Side-chain swaps in a minibinder against a Pannonibacter metal-binding protein

The starting design is a helical minibinder of 66 residues that rests its first two helices against a metal-binding protein from Pannonibacter. Nothing here has been tested at the bench: the structures and all effects on binding are a model's predictions.

Target sequence, possibly one domain of the protein: MTIQGPALAGTPVPAPVQAISQTEGTSPSHHLTICVTCRDTQTGERLGFDLGTALASALQQDAHWTVSGVECMAACGQPCAVALTAQAKTGWLFGHLTLEDVPDIAAFARQYHGLADGWCKASERPGRMAKTALARIPAPGRTTAFEPAA

Starting binder: SSEEEYEIALLFALKRVLRAVQAGLPAEERLRRIKRRFKDYPKFRRKAREFLRAHGLEDLWRKVFG

In silico complex, binder last:
Amino acid sequence: MTIQGPALAGTPVPAPVQAISQTEGTSPSHHLTICVTCRDTQTGERLGFDLGTALASALQQDAHWTVSGVECMAACGQPCAVALTAQAKTGWLFGHLTLEDVPDIAAFARQYHGLADGWCKASERPGRMAKTALARIPAPGRTTAFEPAA
Amino acid sequence: SSEEEYEIALLFALKRVLRAVQAGLPAEERLRRIKRRFKDYPKFRRKAREFLRAHGLEDLWRKVFG
Repeated sequence: MTIQGPALAGTPVPAPVQAISQTEGTSPSHHLTICVTCRDTQTGERLGFDLGTALASALQQDAHWTVSGVECMAACGQPCAVALTAQAKTGWLFGHLTLEDVPDIAAFARQYHGLADGWCKASERPGRMAKTALARIPAPGRTTAFEPAA
Repeated sequence: SSEEEYEIALLFALKRVLRAVQAGLPAEERLRRIKRRFKDYPKFRRKAREFLRAHGLEDLWRKVFG
């Protein structure tokens, strides 16, 4: 039996013509969602579009993240609302975030990606992310079910 | 990185100050808010000045930072 596949071992790899697949069809696993209808409580100005664009730019090298706008997350009284979600991770909803918070939001997004379940203490979150959470939504299957009475 | 995020955040924040000036809205307090919130970014003062000077607003910069 010849093990002689020297052509295989020494054969130049064909040009990678099928760079077909680089990015098409792959969806990021993590989602940062910004309310685009929230108005600043002092000025009445909508901030969400600028905030979302800034965050999309800040996270553009983080291929796991999609940054998206939505018209309402039921937190318009606490502008600007930002949510972080990923499959099988706890969700987070924050309010009162502004453009000055973009570095801390981006840092938290990277921290959240590195957390297997997305959970961390408030004291571990960067900057104002430590004190602006409105809600945490536990992932299904990470809770203890109540049993029906016998 | 963090420097890139600070630059992006600062740029959008300064653009909003510019829009406020153009609309005749209070810009000084907006810029003072930016000053407070970007205090940990070492290049902030210079970059804000460059931006504001490029838009003819150096007097606003001096009022807040001078």

On binder helix 1, Glu5, Tyr6, Ile8, Ala9 and Phe12 cover a helical surface that includes target Ala54, Ala58, Leu99, Val102 and Pro103. Farther along, Arg16 pairs with target Glu45 and Asp50, and Arg19 with Asp50. From helix 2, Arg30 and Arg33 reach the target's loop residues Glu45 and Asp40, while Arg37 and Phe38 lie against target Glu100. This design is the initial running best, and each variant is built on, and compared with, the running best of the moment. Swaps always refer to the binder.

The first variant combines Y6A and R19Q in helix 1, where Tyr6 rests on target Pro103 and Arg19 forms a salt bridge with target Asp50. The calculation disfavors it and gives no reliable placement for the binder. Losing the ring, the charge or both may be responsible.

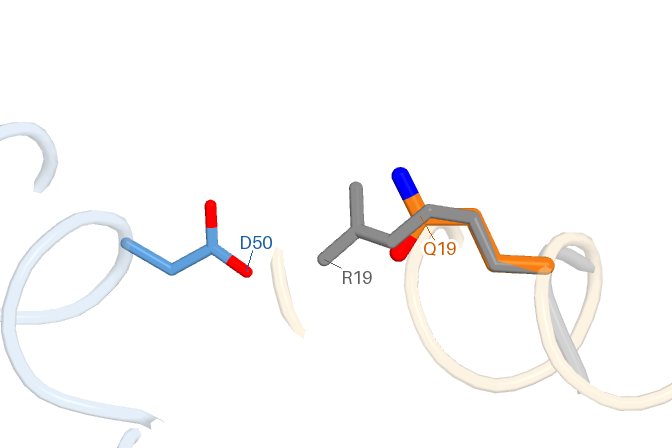
R19Q near target Asp50, overlaid on the earlier design's pose, with the old side chain gray, the new one orange and the target residue blue. The close-ups each come from a single predicted structure, whose polar contacts are dashed; the text follows the consensus of the predictions, so the two can differ.

E4R reverses the charge of a helix 1 residue that has no lasting contact with the target. The swap is favored by the calculation and becomes the running best. Arg4 donates a hydrogen bond to the backbone of target Ser57, suggesting that its long side chain adds an anchor at the edge of the interface.

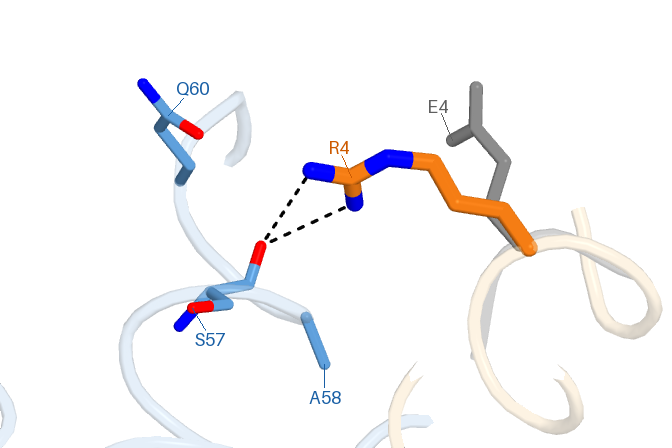
E4R with target Ser57, Ala58 and Gln60.

Y6K puts a lysine in place of the ring lying on target Pro103. This variant is strongly disfavored, and its position on the target is uncertain. Aromatic faces stack well on proline, and a flexible, charged chain is probably a poor substitute.

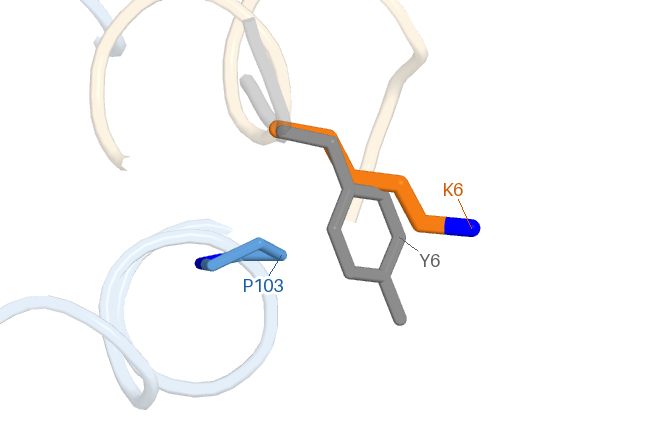
Y6K beside target Pro103, overlaid on the earlier design's pose.

I8M changes the helix 1 residue that sits against target Ala54, Ser57 and Ala58. The calculation disfavors it heavily and settles on no clear binding mode. Both side chains are hydrophobic, so shape is the likelier issue: compact, branched isoleucine may suit this patch of small residues better than long, mobile methionine.

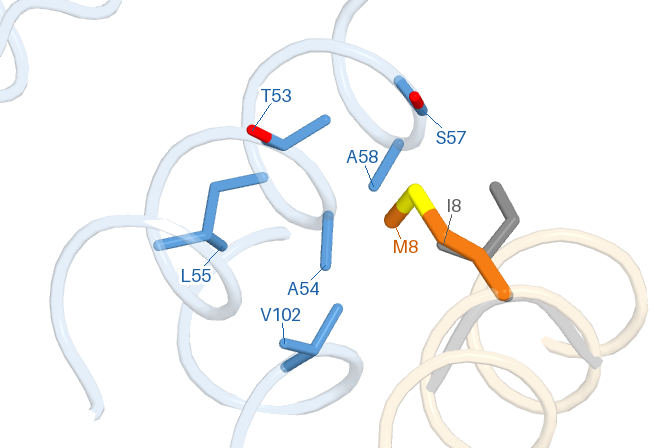
I8M overlaid on the earlier design's pose, with target Thr53, Ala54, Leu55, Ser57, Ala58 and Val102.

E5I and R30H come together. Glu5 touches target Pro103 and pairs with target Arg110, while Arg30 pairs with target Glu45. The combination is disfavored by a wide margin, with no dependable model of the complex. Each swap removes a charged partner from a salt bridge, and this variant cannot apportion the cost.

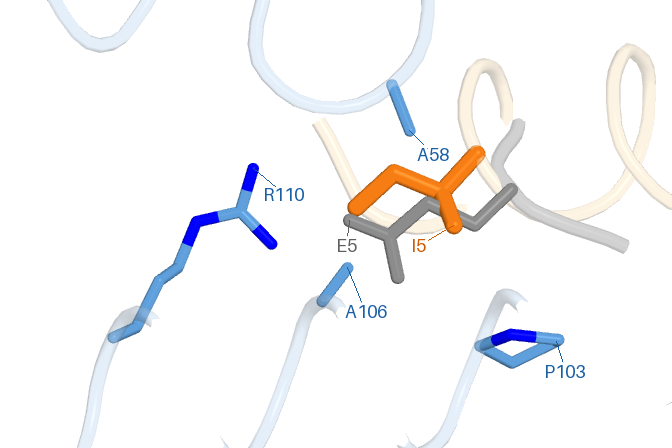
E5I with target Ala58, Pro103, Ala106 and Arg110.

E5Q replaces the acid facing target Arg110 with a neutral amide of similar size. It is strongly disfavored by the calculation, which cannot place the binder with confidence. Since the shape hardly changes, the negative charge appears to be what matters.

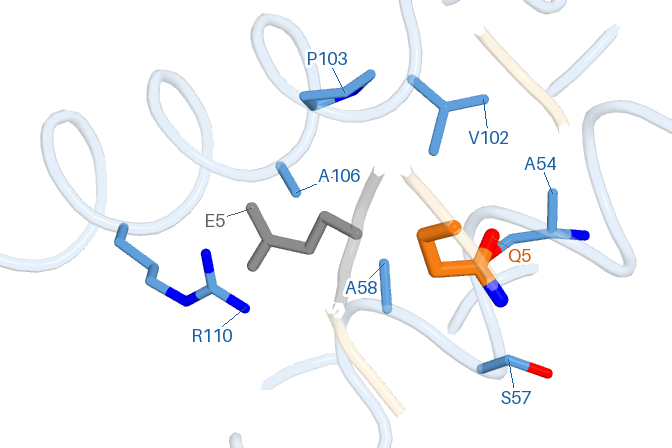
E5Q with target Ala54, Ser57, Ala58, Val102, Pro103, Ala106 and Arg110.

F12L alters the middle of helix 1, where the phenyl ring lies among target Asp50, Thr53, Ala54 and Leu99. The calculation sharply disfavors the swap, and no trustworthy arrangement emerges. Leucine may lack the reach to span this site.

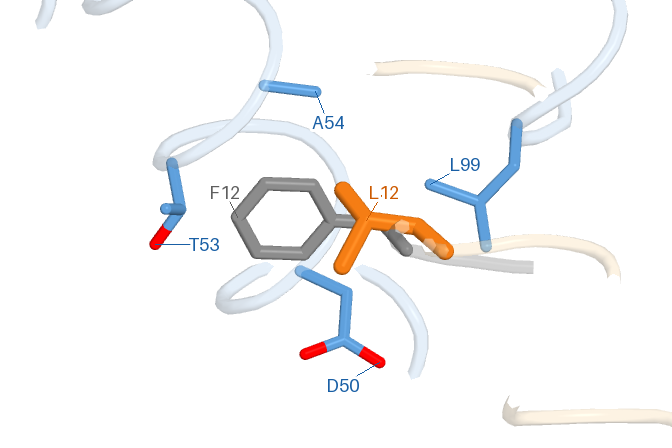
F12L with target Asp50, Thr53, Ala54 and Leu99.

L25N falls in the binder loop after helix 1, where leucine only grazes target Glu45. The variant is heavily disfavored and its docking is unresolved. So faint a contact does not explain the result, although an effect on the loop's own shape is possible.

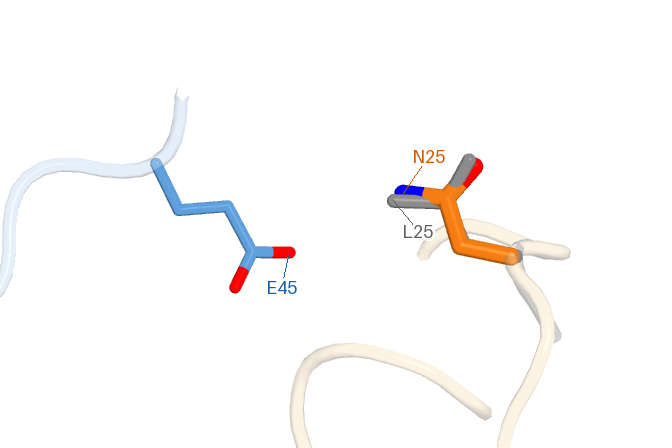
L25N near target Glu45, overlaid on the earlier design's pose.

F12I and R16Y change successive turns of helix 1. Phe12 occupies the site between target Ala54 and Leu99. Arg16 bridges target Glu45 and Asp50, hydrogen-bonds to the Arg46 backbone and leans on Leu47. The pair is strongly disfavored by the calculation, leaving the new contacts uncertain. Isoleucine is shorter than phenylalanine and tyrosine cannot form salt bridges, so either could contribute.

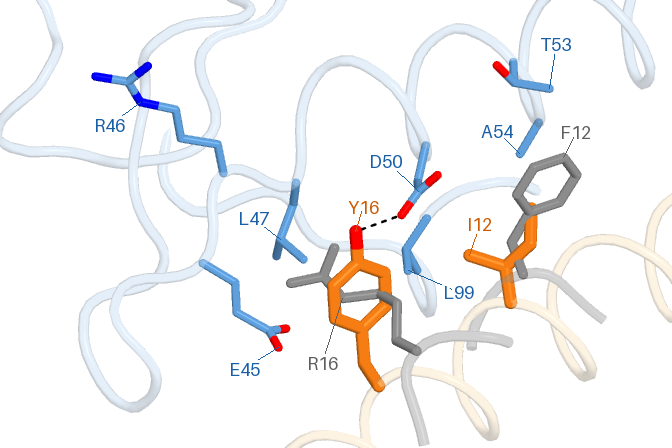
R16Y and F12I with target Glu45, Arg46, Leu47, Asp50, Thr53, Ala54 and Leu99.

E5D shortens the acid that meets target Pro103 and Arg110. The calculation favors it, and it joins E4R in the running best. Asp5 keeps both contacts, while binder Ala9 gains contact with target Pro103 and binder Arg37 pairs with target Asp101. A shorter acid may let the helix seat more closely while preserving the charge pair.

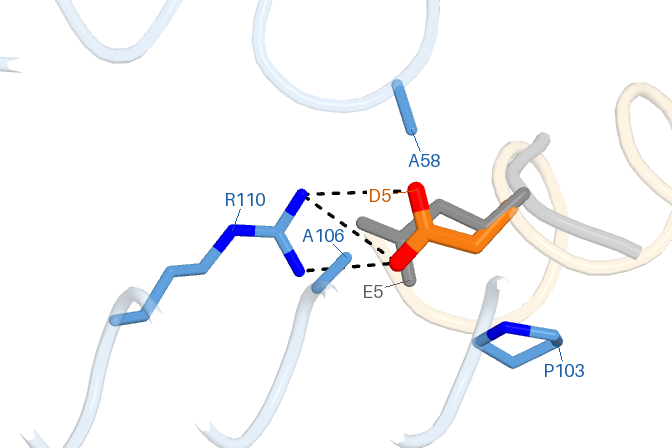
E5D with target Ala58, Pro103, Ala106 and Arg110.

A13M enlarges a helix 1 residue that touches target Leu99. This swap is favored and carried forward. Met13 lies across both Leu99 and Glu100 of the target, probably covering surface that alanine leaves open. Helix 2 contacts also shift: Arg33 pairs with target Glu100, and Arg37 trades its salt bridges to Glu100 and Asp101 for a hydrogen bond to the Glu100 backbone. Binder Arg16 loses its bond to the backbone of target Arg46.

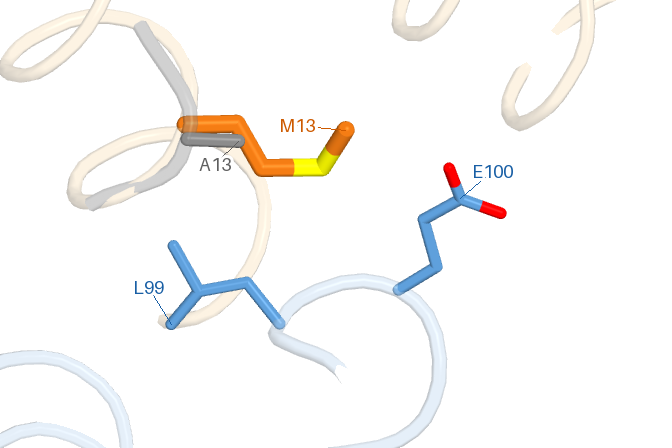
A13M with target Leu99 and Glu100.

Y6A, now alone, removes the ring from its seat on target Pro103. The variant is disfavored by the calculation. Ala6 scarcely reaches the proline, and new packing between binder Arg33 and target Glu100 apparently does not compensate. Together with Y6K, this points to the value of ring stacking here.

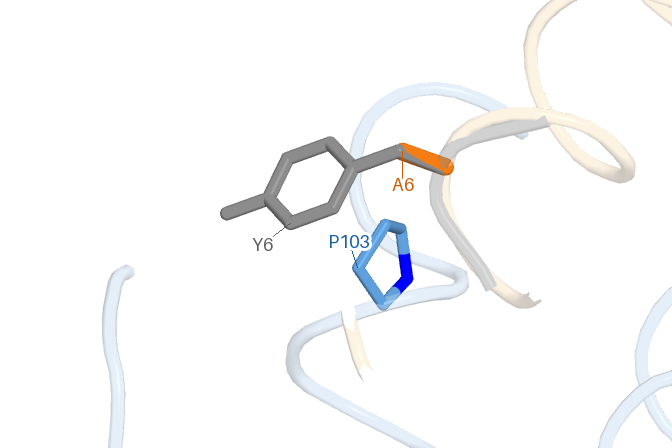
Y6A with target Pro103.

M13S is paired with E58D. Met13 covers target Leu99 and Glu100, whereas Glu58, in binder helix 4, has no persistent target contact. The calculation disfavors the pair. Ser13 only brushes those residues and Asp58 stays unengaged. Binder Arg37 leaves the target's Glu100 backbone, regains its earlier salt bridges and bonds to target Thr98, while Arg33 loses its bridge to Glu100. Reduced packing at position 13 is the likelier cause, though the swaps are not separated.

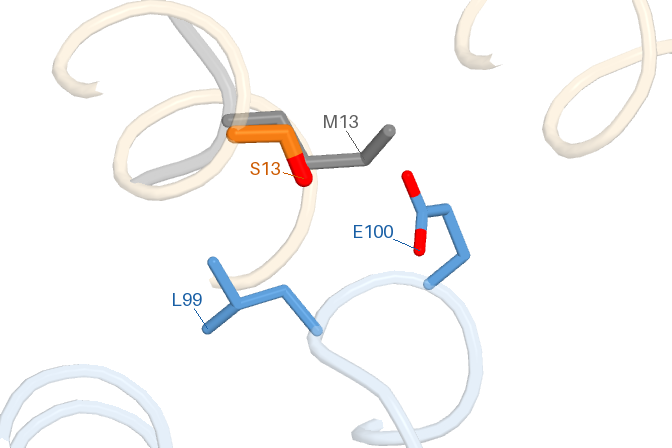
M13S with target Leu99 and Glu100.

L25R and R30H alter the binder loop and helix 2. In the running best, Leu25 makes no regular contact with the target and Arg30 pairs with target Glu45. The combination is favored by the calculation, and both swaps are kept. Arg25 takes over the salt bridge, while His30 hydrogen-bonds to Glu45 and rests on target Thr43. Binder Arg16 recovers its bond to the target's Arg46 backbone, and Arg33 pairs with target Asp40 and lies against Glu100. The swaps may complement each other around Glu45, but neither can be credited alone.

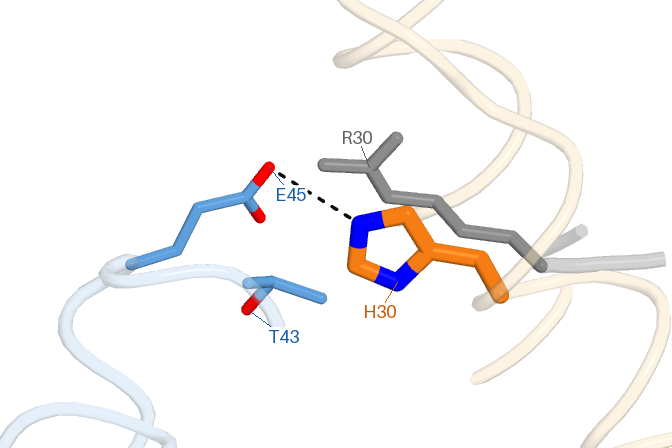
R30H with target Thr43 and Glu45.

R16D reverses the charge of the residue that bridges target Glu45 and Asp50 and also contacts Arg46, Leu47 and Leu99. The calculation disfavors it by a large margin. Asp16 loses these interactions and sits close to target Asp50, where like charges probably repel.

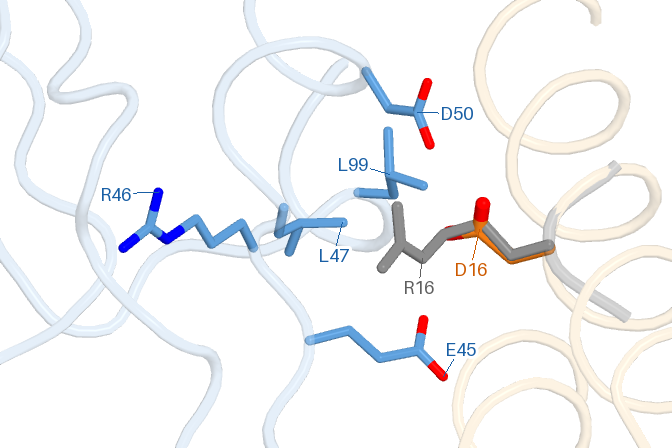
R16D with target Glu45, Arg46, Leu47, Asp50 and Leu99.

F12M substitutes a flexible chain for the ring among target Asp50, Thr53, Ala54 and Leu99. The calculation is essentially indifferent, so the running best keeps Phe12. Met12 retains these contacts except for Ala54, and binder Arg16 gains packing against target Asp50. Given the result with leucine, reach may matter more here than aromaticity.

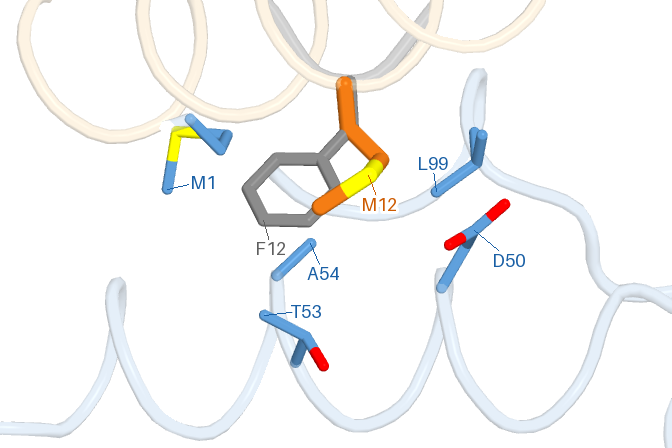
F12M with target Met1, Asp50, Thr53, Ala54 and Leu99.

E29T changes a helix 2 residue that lightly touches target Gln42 and Thr43. It is neither favored nor disfavored to any clear degree and is not kept. Thr29 settles against Thr43, but this peripheral contact seems to add little.

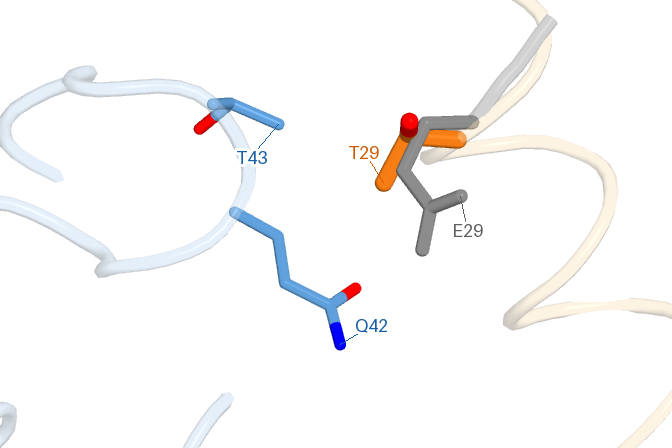
E29T with target Gln42 and Thr43.

The best design overall carries E4R, E5D, A13M, L25R and R30H. The calculation strongly favors it over the start and predicts its interface with confidence.

Final binder: SSERDYEIALLFMLKRVLRAVQAGRPAEEHLRRIKRRFKDYPKFRRKAREFLRAHGLEDLWRKVFG

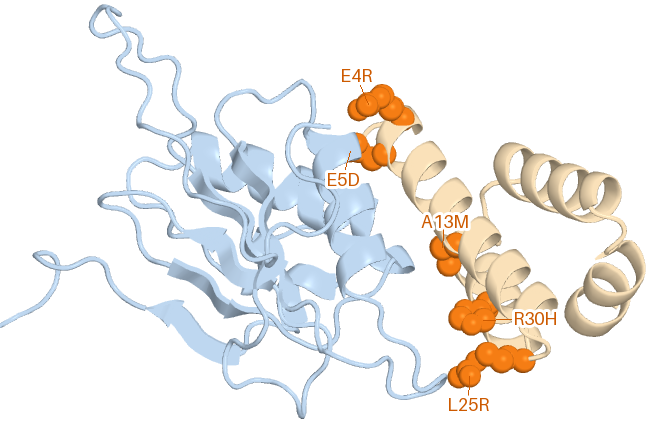
The final complex, with the target pale blue, the binder pale orange and side chains that differ from the start as orange spheres.

Against this target, the predictions favor a helix with a hydrophobic center and complementary charges on either side. The center calls for an aromatic ring at binder position 6 against target Pro103, a compact isoleucine at 8, a far-reaching nonpolar residue at 12 (phenylalanine or methionine), and methionine at 13 over target Leu99 and Glu100. On one side, position 5 needs an acid, preferably aspartate, for target Arg110, and arginine at 4 can bond to the target backbone around Ser57. On the other, the target's acidic Asp40, Glu45 and Asp50 are met by binder Arg16, supported by Arg19, Arg33 and the pairing of Arg25 with His30.

Predicted binding suffers when position 5 is neutralized, position 16 becomes acidic, the ring at 6 is removed or asparagine occupies 25. Methionine at 8 and leucine at 12 are also best avoided, which suggests that each hydrophobic site needs the appropriate shape as well as a nonpolar side chain.